# Reviewing an antibody Fv against a DUF3850 domain-containing protein

The site on this DUF3850 domain-containing protein from Erysipelotrichales posed a mixed chemical problem. Nonpolar side chains and exposed backbone lay beside a short charged helix and an acidic loop, so a binder had to displace water without leaving polar groups unpartnered.

Target sequence: MCSLQVDSQYFDKICNGVINHLVVCKEEGIEQGDCVSLRKLGKTNISCVVKVEYVDCEGSGVDENYCILGVKRI

Starting Fv: VH: QVQLVQSGAEVKKPGSSVKVSCKASGGTFSIAMISWVRQAPGQGLEYLGYIIVFNGNTRYNQKFKGRVTITADKSTSTAYMELSSLRSEDTAVYYCARGGERKKDSGGFLYWGQGTMVTVSS VL: DVVMTQSPLSLPVTLGQPASISCRSSQSLLDSDGNNYLYWFQQRPGQSPRRLIYKGSNRSSGVPDRFSGSGSGTDFTLKISRVEAEDVGVYYCMQSFQLPRTFGQGTKLEIK

Predicted structure:
Amino acid sequence: MCSLQVDSQYFDKICNGVINHLVVCKEEGIEQGDCVSLRKLGKTNISCVVKVEYVDCEGSGVDENYCILGVKRI
Amino acid sequence: QVQLVQSGAEVKKPGSSVKVSCKASGGTFSIAMISWVRQAPGQGLEYLGYIIVFNGNTRYNQKFKGRVTITADKSTSTAYMELSSLRSEDTAVYYCARGGERKKDSGGFLYWGQGTMVTVSS
Amino acid sequence: DVVMTQSPLSLPVTLGQPASISCRSSQSLLDSDGNNYLYWFQQRPGQSPRRLIYKGSNRSSGVPDRFSGSGSGTDFTLKISRVEAEDVGVYYCMQSFQLPRTFGQGTKLEIK
Repeated sequence: MCSLQVDSQYFDKICNGVINHLVVCKEEGIEQGDCVSLRKLGKTNISCVVKVEYVDCEGSGVDENYCILGVKRI
Repeated sequence: QVQLVQSGAEVKKPGSSVKVSCKASGGTFSIAMISWVRQAPGQGLEYLGYIIVFNGNTRYNQKFKGRVTITADKSTSTAYMELSSLRSEDTAVYYCARGGERKKDSGGFLYWGQGTMVTVSS
Repeated sequence: DVVMTQSPLSLPVTLGQPASISCRSSQSLLDSDGNNYLYWFQQRPGQSPRRLIYKGSNRSSGVPDRFSGSGSGTDFTLKISRVEAEDVGVYYCMQSFQLPRTFGQGTKLEIK
């Protein structure tokens, strides 16, 4: 299971279902159906798990190696 | 065009920490992936890690055993790299770098800061 | 980590002659999207690195057409068709296929 640290406000928005998209580096190798553990920046032992429902690495408007993940907390 | 301007040179004692800043202008900081790379005198390039500014996602090269911390401040368009428990072998020029904003410039490290010399000596 | 091996490490060249630098990776850099995640950088003396080639063979904007990148998978080449005085410096390949990003050792190009 991949583990990603994200900033505190973004963590809360994702894990409370306010937003459902996560931007990641393509080099993480995350695929549809994967589970990802999100860690809250500045807090030890605060995490939530999301399931990756889709991956879009070709639709980004920027040249960085980004993928946009559609996620849902599980 | 994106410009990355780094903080000035630092001289540090072993065991201390250094925090280098990288101020961005001329682009959209909130979508940037800011990476840090170092170069010891007369040596090659070594990747330290990155931050995705949009969501604060960070990843560090395990070689540094948790001594590296990368942060970003959207309000000042500035990224930071902090290296703790400094050793003499950490003496290097530290660069920040990022990719371009158009697909045709695709991939990382199109824009580089001017570099910050960090010297660790007793 | 993906190991990047450059050869030669030192490359003395006569002005106006071609130069060729090899870069080999310990695993394939070719992704399922058809791109090779391999980059070339030039570092002139006293300067920051400058990106020359992205994704194996694409020249960055403002890079002279005497620079070309080729190769796929594990074997890549940077060629300079006619070396000029301004080309003096160290050349690095880098992979961005797998974290951490890693560089070759560098090739120092000098005019003899």

Both the structures and the binding outcomes below were computed, and none was tested experimentally. Numbering runs sequentially along each chain, without an antibody scheme.

At the start, heavy-chain CDR-H2 lay along the target's Gln5 to Asp7 and against Tyr10 and Val23, while CDR-H1 met target Tyr66. Heavy-chain Arg59 and the light chain formed salt bridges with the target's helix, Lys26 to Glu28. Each candidate was made from the incumbent, the best design at the time.

## CDR-H3 and the light-chain contacts

For the heavy-chain G107H/light-chain D33E candidate, predicted binding strength shrank sharply. Heavy-chain Gly107 had grazed target Asp63 and Asn65, and light-chain Asp33 had paired with target Lys26. No reliable pose emerged, so added bulk in the loop and a longer acid at the salt bridge both remained possible causes.

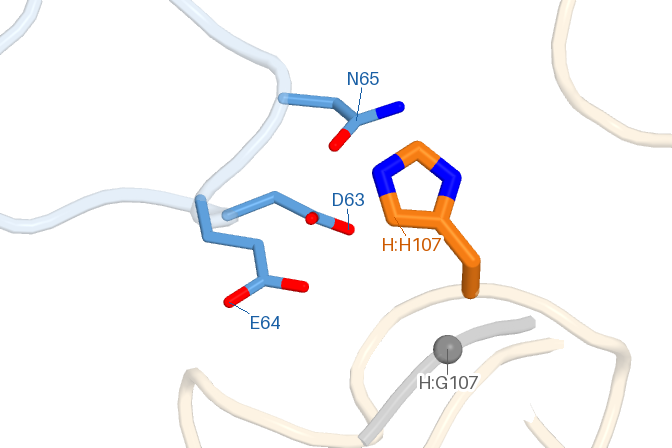
Heavy-chain G107H near target Asp63, Glu64 and Asn65, with the old binder laid onto the new pose, the old side chain gray, the new one orange and target residues blue. Each close-up shows one of several predicted models, with close polar atoms joined by dashes; the text follows the consensus of the predictions, so the two can differ.

Heavy-chain K103N/S106Y was predicted to impair binding severely. Lys103 had lightly touched target Glu58 and Val62, and Ser106 target Asp63. The candidate could not be placed with confidence; perhaps it missed a positive charge near these acids, or lacked room for tyrosine.

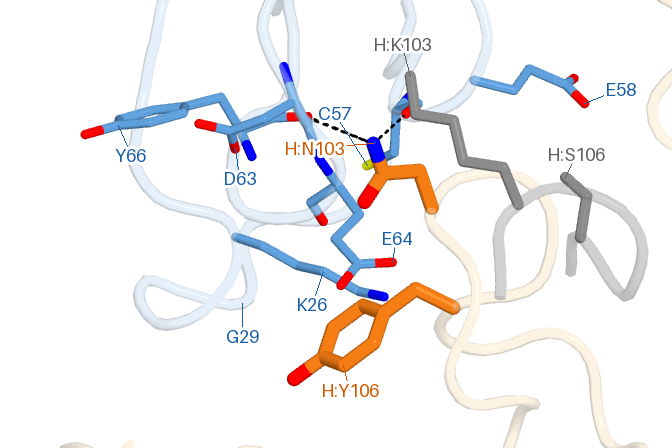
Heavy-chain K103N/S106Y overlaid in the new pose, with target residues including Glu58, Asp63 and Glu64.

With heavy-chain G100N/light-chain L99K, the modelled Fv appeared to bind far less tightly. Heavy-chain Gly100 had just reached target Asp63, while light-chain Leu99 had rested against target Glu27 and Glu28. Lysine might seem a natural partner for those glutamates, but no dependable pose supported that pairing.

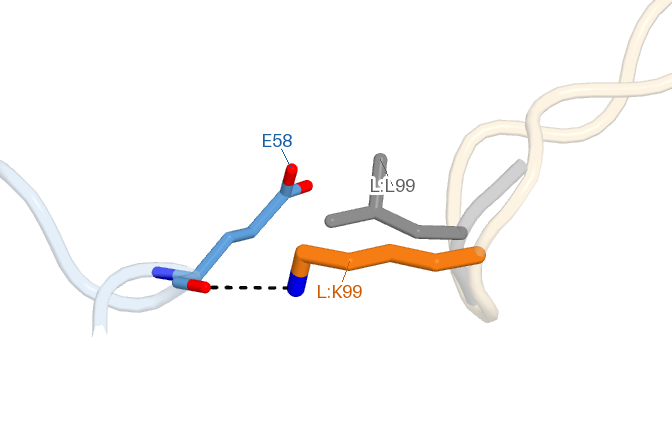
Light-chain L99K overlaid in the new pose, with target Glu58.

## CDR-H1, CDR-H2 and CDR-H3

Heavy-chain M33I/N55R was flagged as probably indistinguishable from the incumbent in predicted binding. Ile33 retained Met33's packing against target Tyr66, lost the backbone hydrogen bond to it, and exchanged target Cys25 for Val23. Arg55 gave up Asn55's contacts with target Asp7, Tyr10 and Val23 and merely brushed Glu28. The pose had changed, so the tie did not show these residues to be interchangeable, and neither mutation was kept.

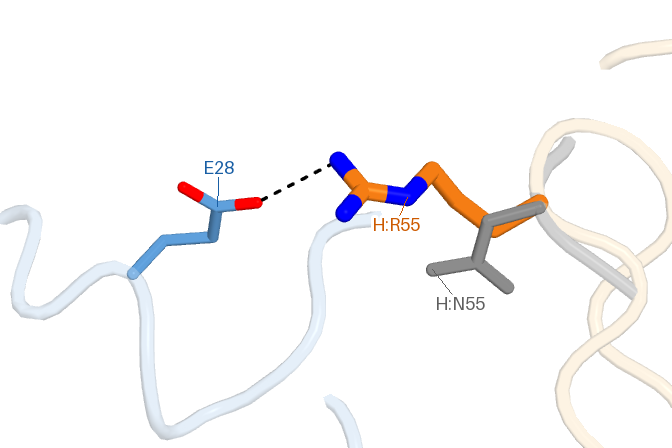
Heavy-chain N55R overlaid in the new pose, with target Glu28.

When heavy-chain D105P was introduced into the incumbent, predicted binding held steady. Neither residue touched the target consistently, which plausibly explained the tolerance. Asp105 stayed.

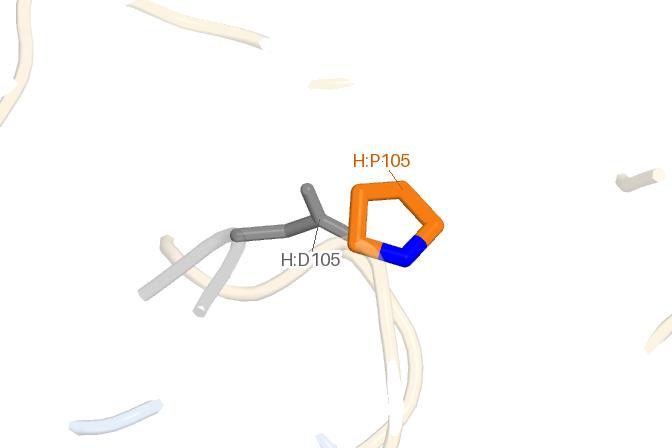
Heavy-chain D105P overlaid in the new pose, with no target residue close enough to draw.

For heavy-chain R98H/G100D, computed binding strength fell steeply. Arg98 had made no lasting target contact, and Gly100 had grazed target Asp63. A more negative loop may have been repelled there, or its shape disturbed, but the new pose was too uncertain to tell. The starting design remained the incumbent.

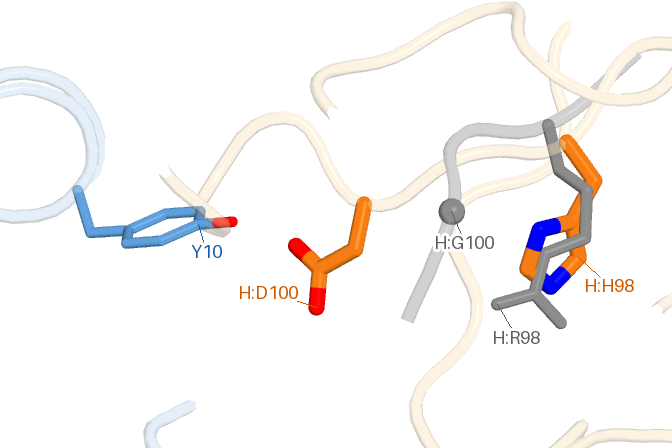
Heavy-chain R98H/G100D overlaid in the new pose, with target Tyr10.

Heavy-chain F54Y/N57V was predicted to improve binding greatly, and the candidate became the incumbent. Tyr54 lay against target Tyr10 and Val23, as phenylalanine had. Val57 traded asparagine's hydrogen bond to the target's Gln5 backbone for light contact with Leu4, Gln5, Val6, Leu22 and Val23. Valine plausibly suited this largely nonpolar patch, although neither mutation was tested alone.

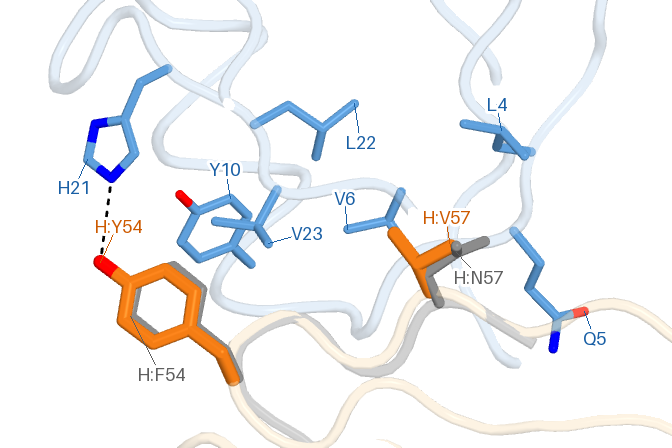
Heavy-chain F54Y/N57V with target residues including Leu4, Gln5, Tyr10, Leu22 and Val23.

With heavy-chain G100K, the Fv appeared in the prediction to bind less tightly. Glycine had no consistent contact in this incumbent, and lysine only skimmed target Asp63. Heavy-chain Ser106 swapped packing against that aspartate for a backbone hydrogen bond to target Glu64, and light-chain Asp31 lost its salt bridge to target Lys26. The added side chain may have unsettled its neighbours despite its complementary charge.

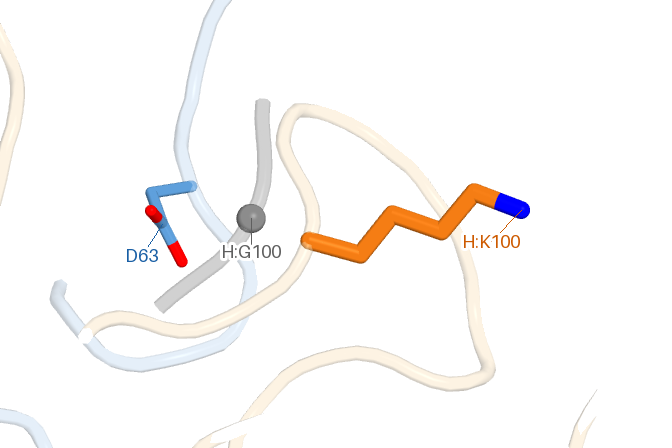
Heavy-chain G100K beside target Asp63.

Heavy-chain Y50W/N55W was flagged as probably far looser than the incumbent in computed binding. Tyr50 had packed against target Cys25 and hydrogen-bonded to Glu28, while Asn55 had engaged target Asp7, Tyr10 and Val23. No trustworthy pose resulted, and either tryptophan could have been too large for its place.

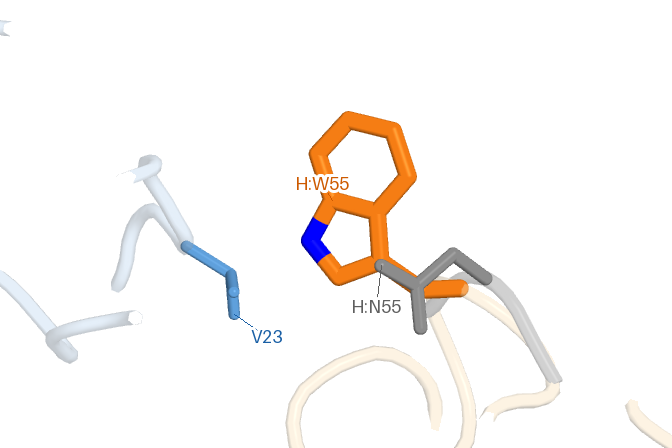
Heavy-chain N55W overlaid in the new pose, with target Val23.

When heavy-chain N55M was introduced, predicted binding improved, and the mutation was carried forward. Met55 preserved the backbone-to-backbone hydrogen bond with target Asp7. It gave up the bond to the target's Val23 backbone but extended its packing from Tyr10 to His21, Leu22 and Val23. Covering this patch with a flexible nonpolar chain apparently outweighed both that loss and heavy-chain Tyr54's lost packing against target Tyr10.

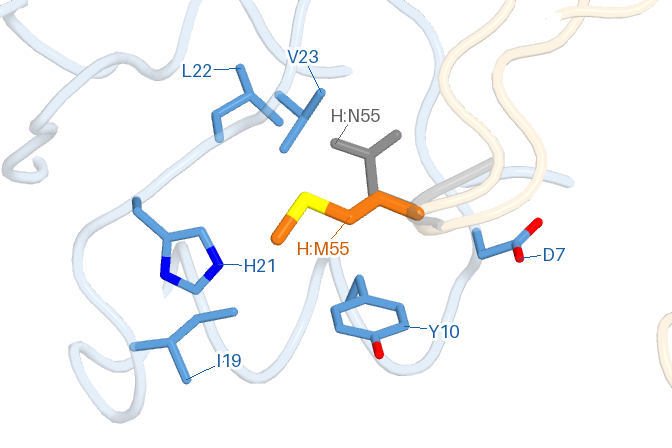
Heavy-chain N55M with target Asp7, Tyr10, Ile19, His21, Leu22 and Val23.

## The target's acidic loop and charged helix

For heavy-chain G107E, predicted binding strength shrank. Like glycine, glutamate made only glancing contact with target Glu64 and Asn65. Heavy-chain Met33 and Gly108 gained contacts with target Asn65, and heavy-chain Tyr54 with target His21, but heavy-chain Ala32 and Met33 lost their backbone hydrogen bonds to target Tyr66. The extra bulk or charge may have shifted CDR-H1 on the target.

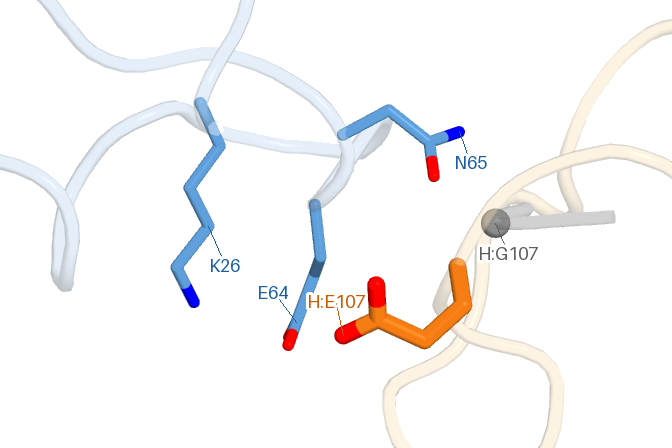
Heavy-chain G107E with target Lys26, Glu64 and Asn65.

Heavy-chain M55G/light-chain R101Q was expected to impair binding heavily. Heavy-chain Gly55 kept the backbone bond to target Asp7 but none of methionine's packing. Light-chain Gln101 scarcely reached target Glu27, where arginine had packed and formed a salt bridge. Heavy-chain Thr58 also lost a hydrogen bond to target Gln5. New contacts from heavy-chain Tyr54 and light-chain Ser96 evidently did not compensate, though each mutation's share was unknown.

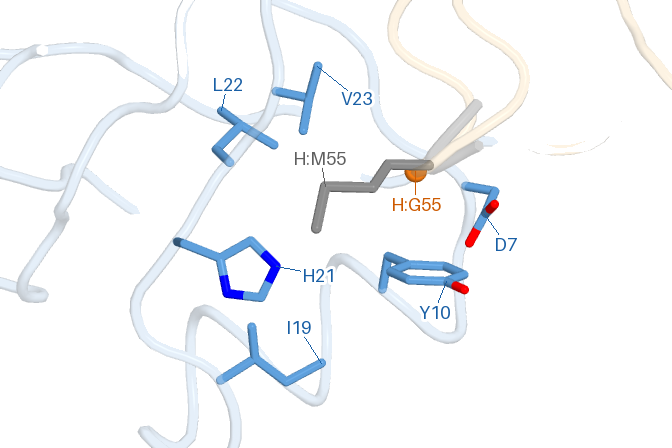
Heavy-chain M55G with target Asp7, Tyr10, Ile19, His21, Leu22 and Val23.

With heavy-chain K103S/G107Y, the modelled Fv appeared to hold the target less tightly. Ser103 largely surrendered lysine's packing against target Glu64, while Tyr107 packed against and hydrogen-bonded to that glutamate. Light-chain Ser96 also gained a hydrogen bond to target Glu27. These contacts did not explain the decline; lost charge or lost glycine flexibility might have.

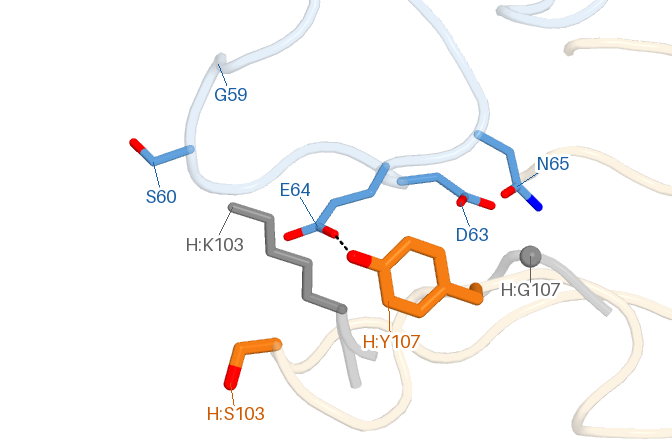
Heavy-chain K103S/G107Y with target residues including Asp63, Glu64 and Asn65.

Heavy-chain S106T/light-chain S96E was flagged by the prediction as probably much looser than the incumbent. Heavy-chain Ser106 had lain against target Asp63 and hydrogen-bonded to the Glu64 backbone, and light-chain Ser96 had grazed target Glu27. With no convincing pose, crowding by threonine's methyl group and repulsion between glutamates were only conjectures.

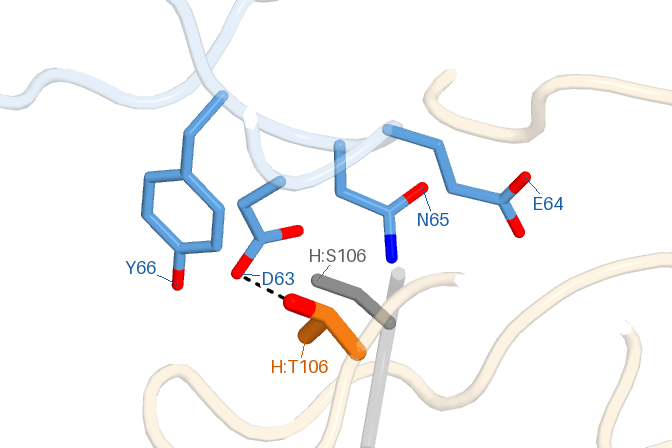
Heavy-chain S106T overlaid in the new pose, with target Asp63, Glu64, Asn65 and Tyr66.

## CDR-H2 along the target's N-terminal strand

When heavy-chain T58S/light-chain Q98K was introduced, predicted binding improved, and both mutations were kept. Heavy-chain Ser58 retained the backbone pairing with target Gln5 but lost threonine's additional hydrogen bond, while heavy-chain Val57 settled against target Leu22. Light-chain Lys98, like glutamine, only brushed target Glu27. Closer packing or longer-range attraction to the helix's acids could have helped, but the two were not separated.

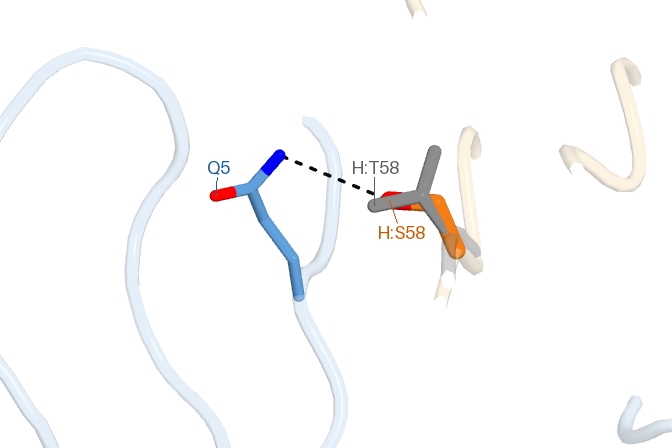
Heavy-chain T58S beside target Gln5.

For heavy-chain G56E/S106V, computed binding strength dropped markedly. Where Gly56 had lightly touched target Gln5 to Asp7, glutamate pressed its negative charge against Asp7. Val106 replaced serine's hydrogen bond to target Asp63 with packing against Glu64. Heavy-chain Met33 lost its hold on target Tyr66, and heavy-chain Val57 its packing against target Leu22. Repulsion and the missing hydroxyl may both have contributed.

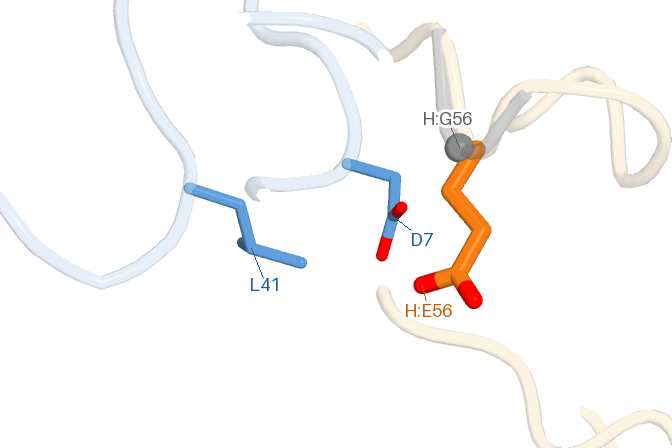
Heavy-chain G56E with target Asp7 and Leu41.

## The whole interface

The best design carried heavy-chain F54Y/N55M/N57V/T58S and light-chain Q98K. It was predicted to bind far better than the start, with a confidently modelled interface.

Final Fv: VH: QVQLVQSGAEVKKPGSSVKVSCKASGGTFSIAMISWVRQAPGQGLEYLGYIIVYMGVSRYNQKFKGRVTITADKSTSTAYMELSSLRSEDTAVYYCARGGERKKDSGGFLYWGQGTMVTVSS VL: DVVMTQSPLSLPVTLGQPASISCRSSQSLLDSDGNNYLYWFQQRPGQSPRRLIYKGSNRSSGVPDRFSGSGSGTDFTLKISRVEAEDVGVYYCMQSFKLPRTFGQGTKLEIK

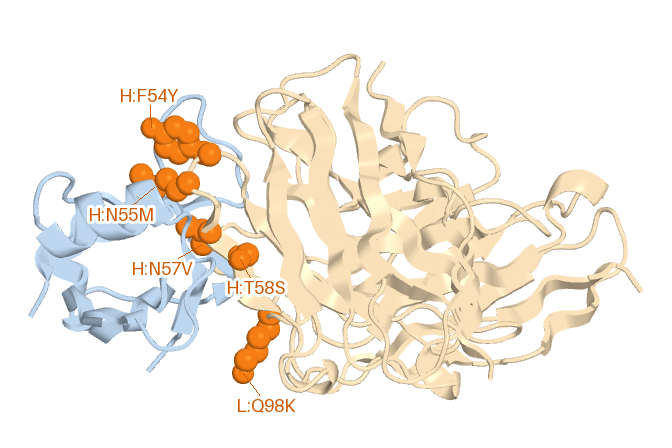
The final complex, with the target pale blue, the binder pale orange and side chains that differ from the start as orange spheres.

The predictions favored a heavy-chain CDR-H2 that paired its backbone with target Gln5 and Asp7 and covered the neighbouring patch with nonpolar side chains. The clearest evidence was for flexible methionine at heavy-chain 55. Tyrosine at 54, valine at 57 and serine at 58, like light-chain Lys98, were supported only in pairs. Heavy-chain Met33 and Ile52 supplied further nonpolar packing against target Cys25 and Tyr66.

Around this core, the favored design matched the target's charges: light-chain Asp31 and Asp33 met target Lys26, light-chain Arg101 met target Glu27, heavy-chain Arg59 met target Glu28, and light-chain Lys55 met target Glu64. Heavy-chain Tyr50 and light-chain Leu99 packed alongside, while heavy-chain Lys103 and Ser106 offered the acidic loop a long basic side chain and a small polar one.

The predictions argued for keeping glycine at heavy-chain 100 and 107, where every candidate with a replacement fared worse. More tentatively, since these mutations came in pairs, they disfavored acids facing target Asp7 or Glu27, tryptophan at heavy-chain 50 or 55, larger residues at heavy-chain 106, and changes to the light-chain salt bridges with the helix.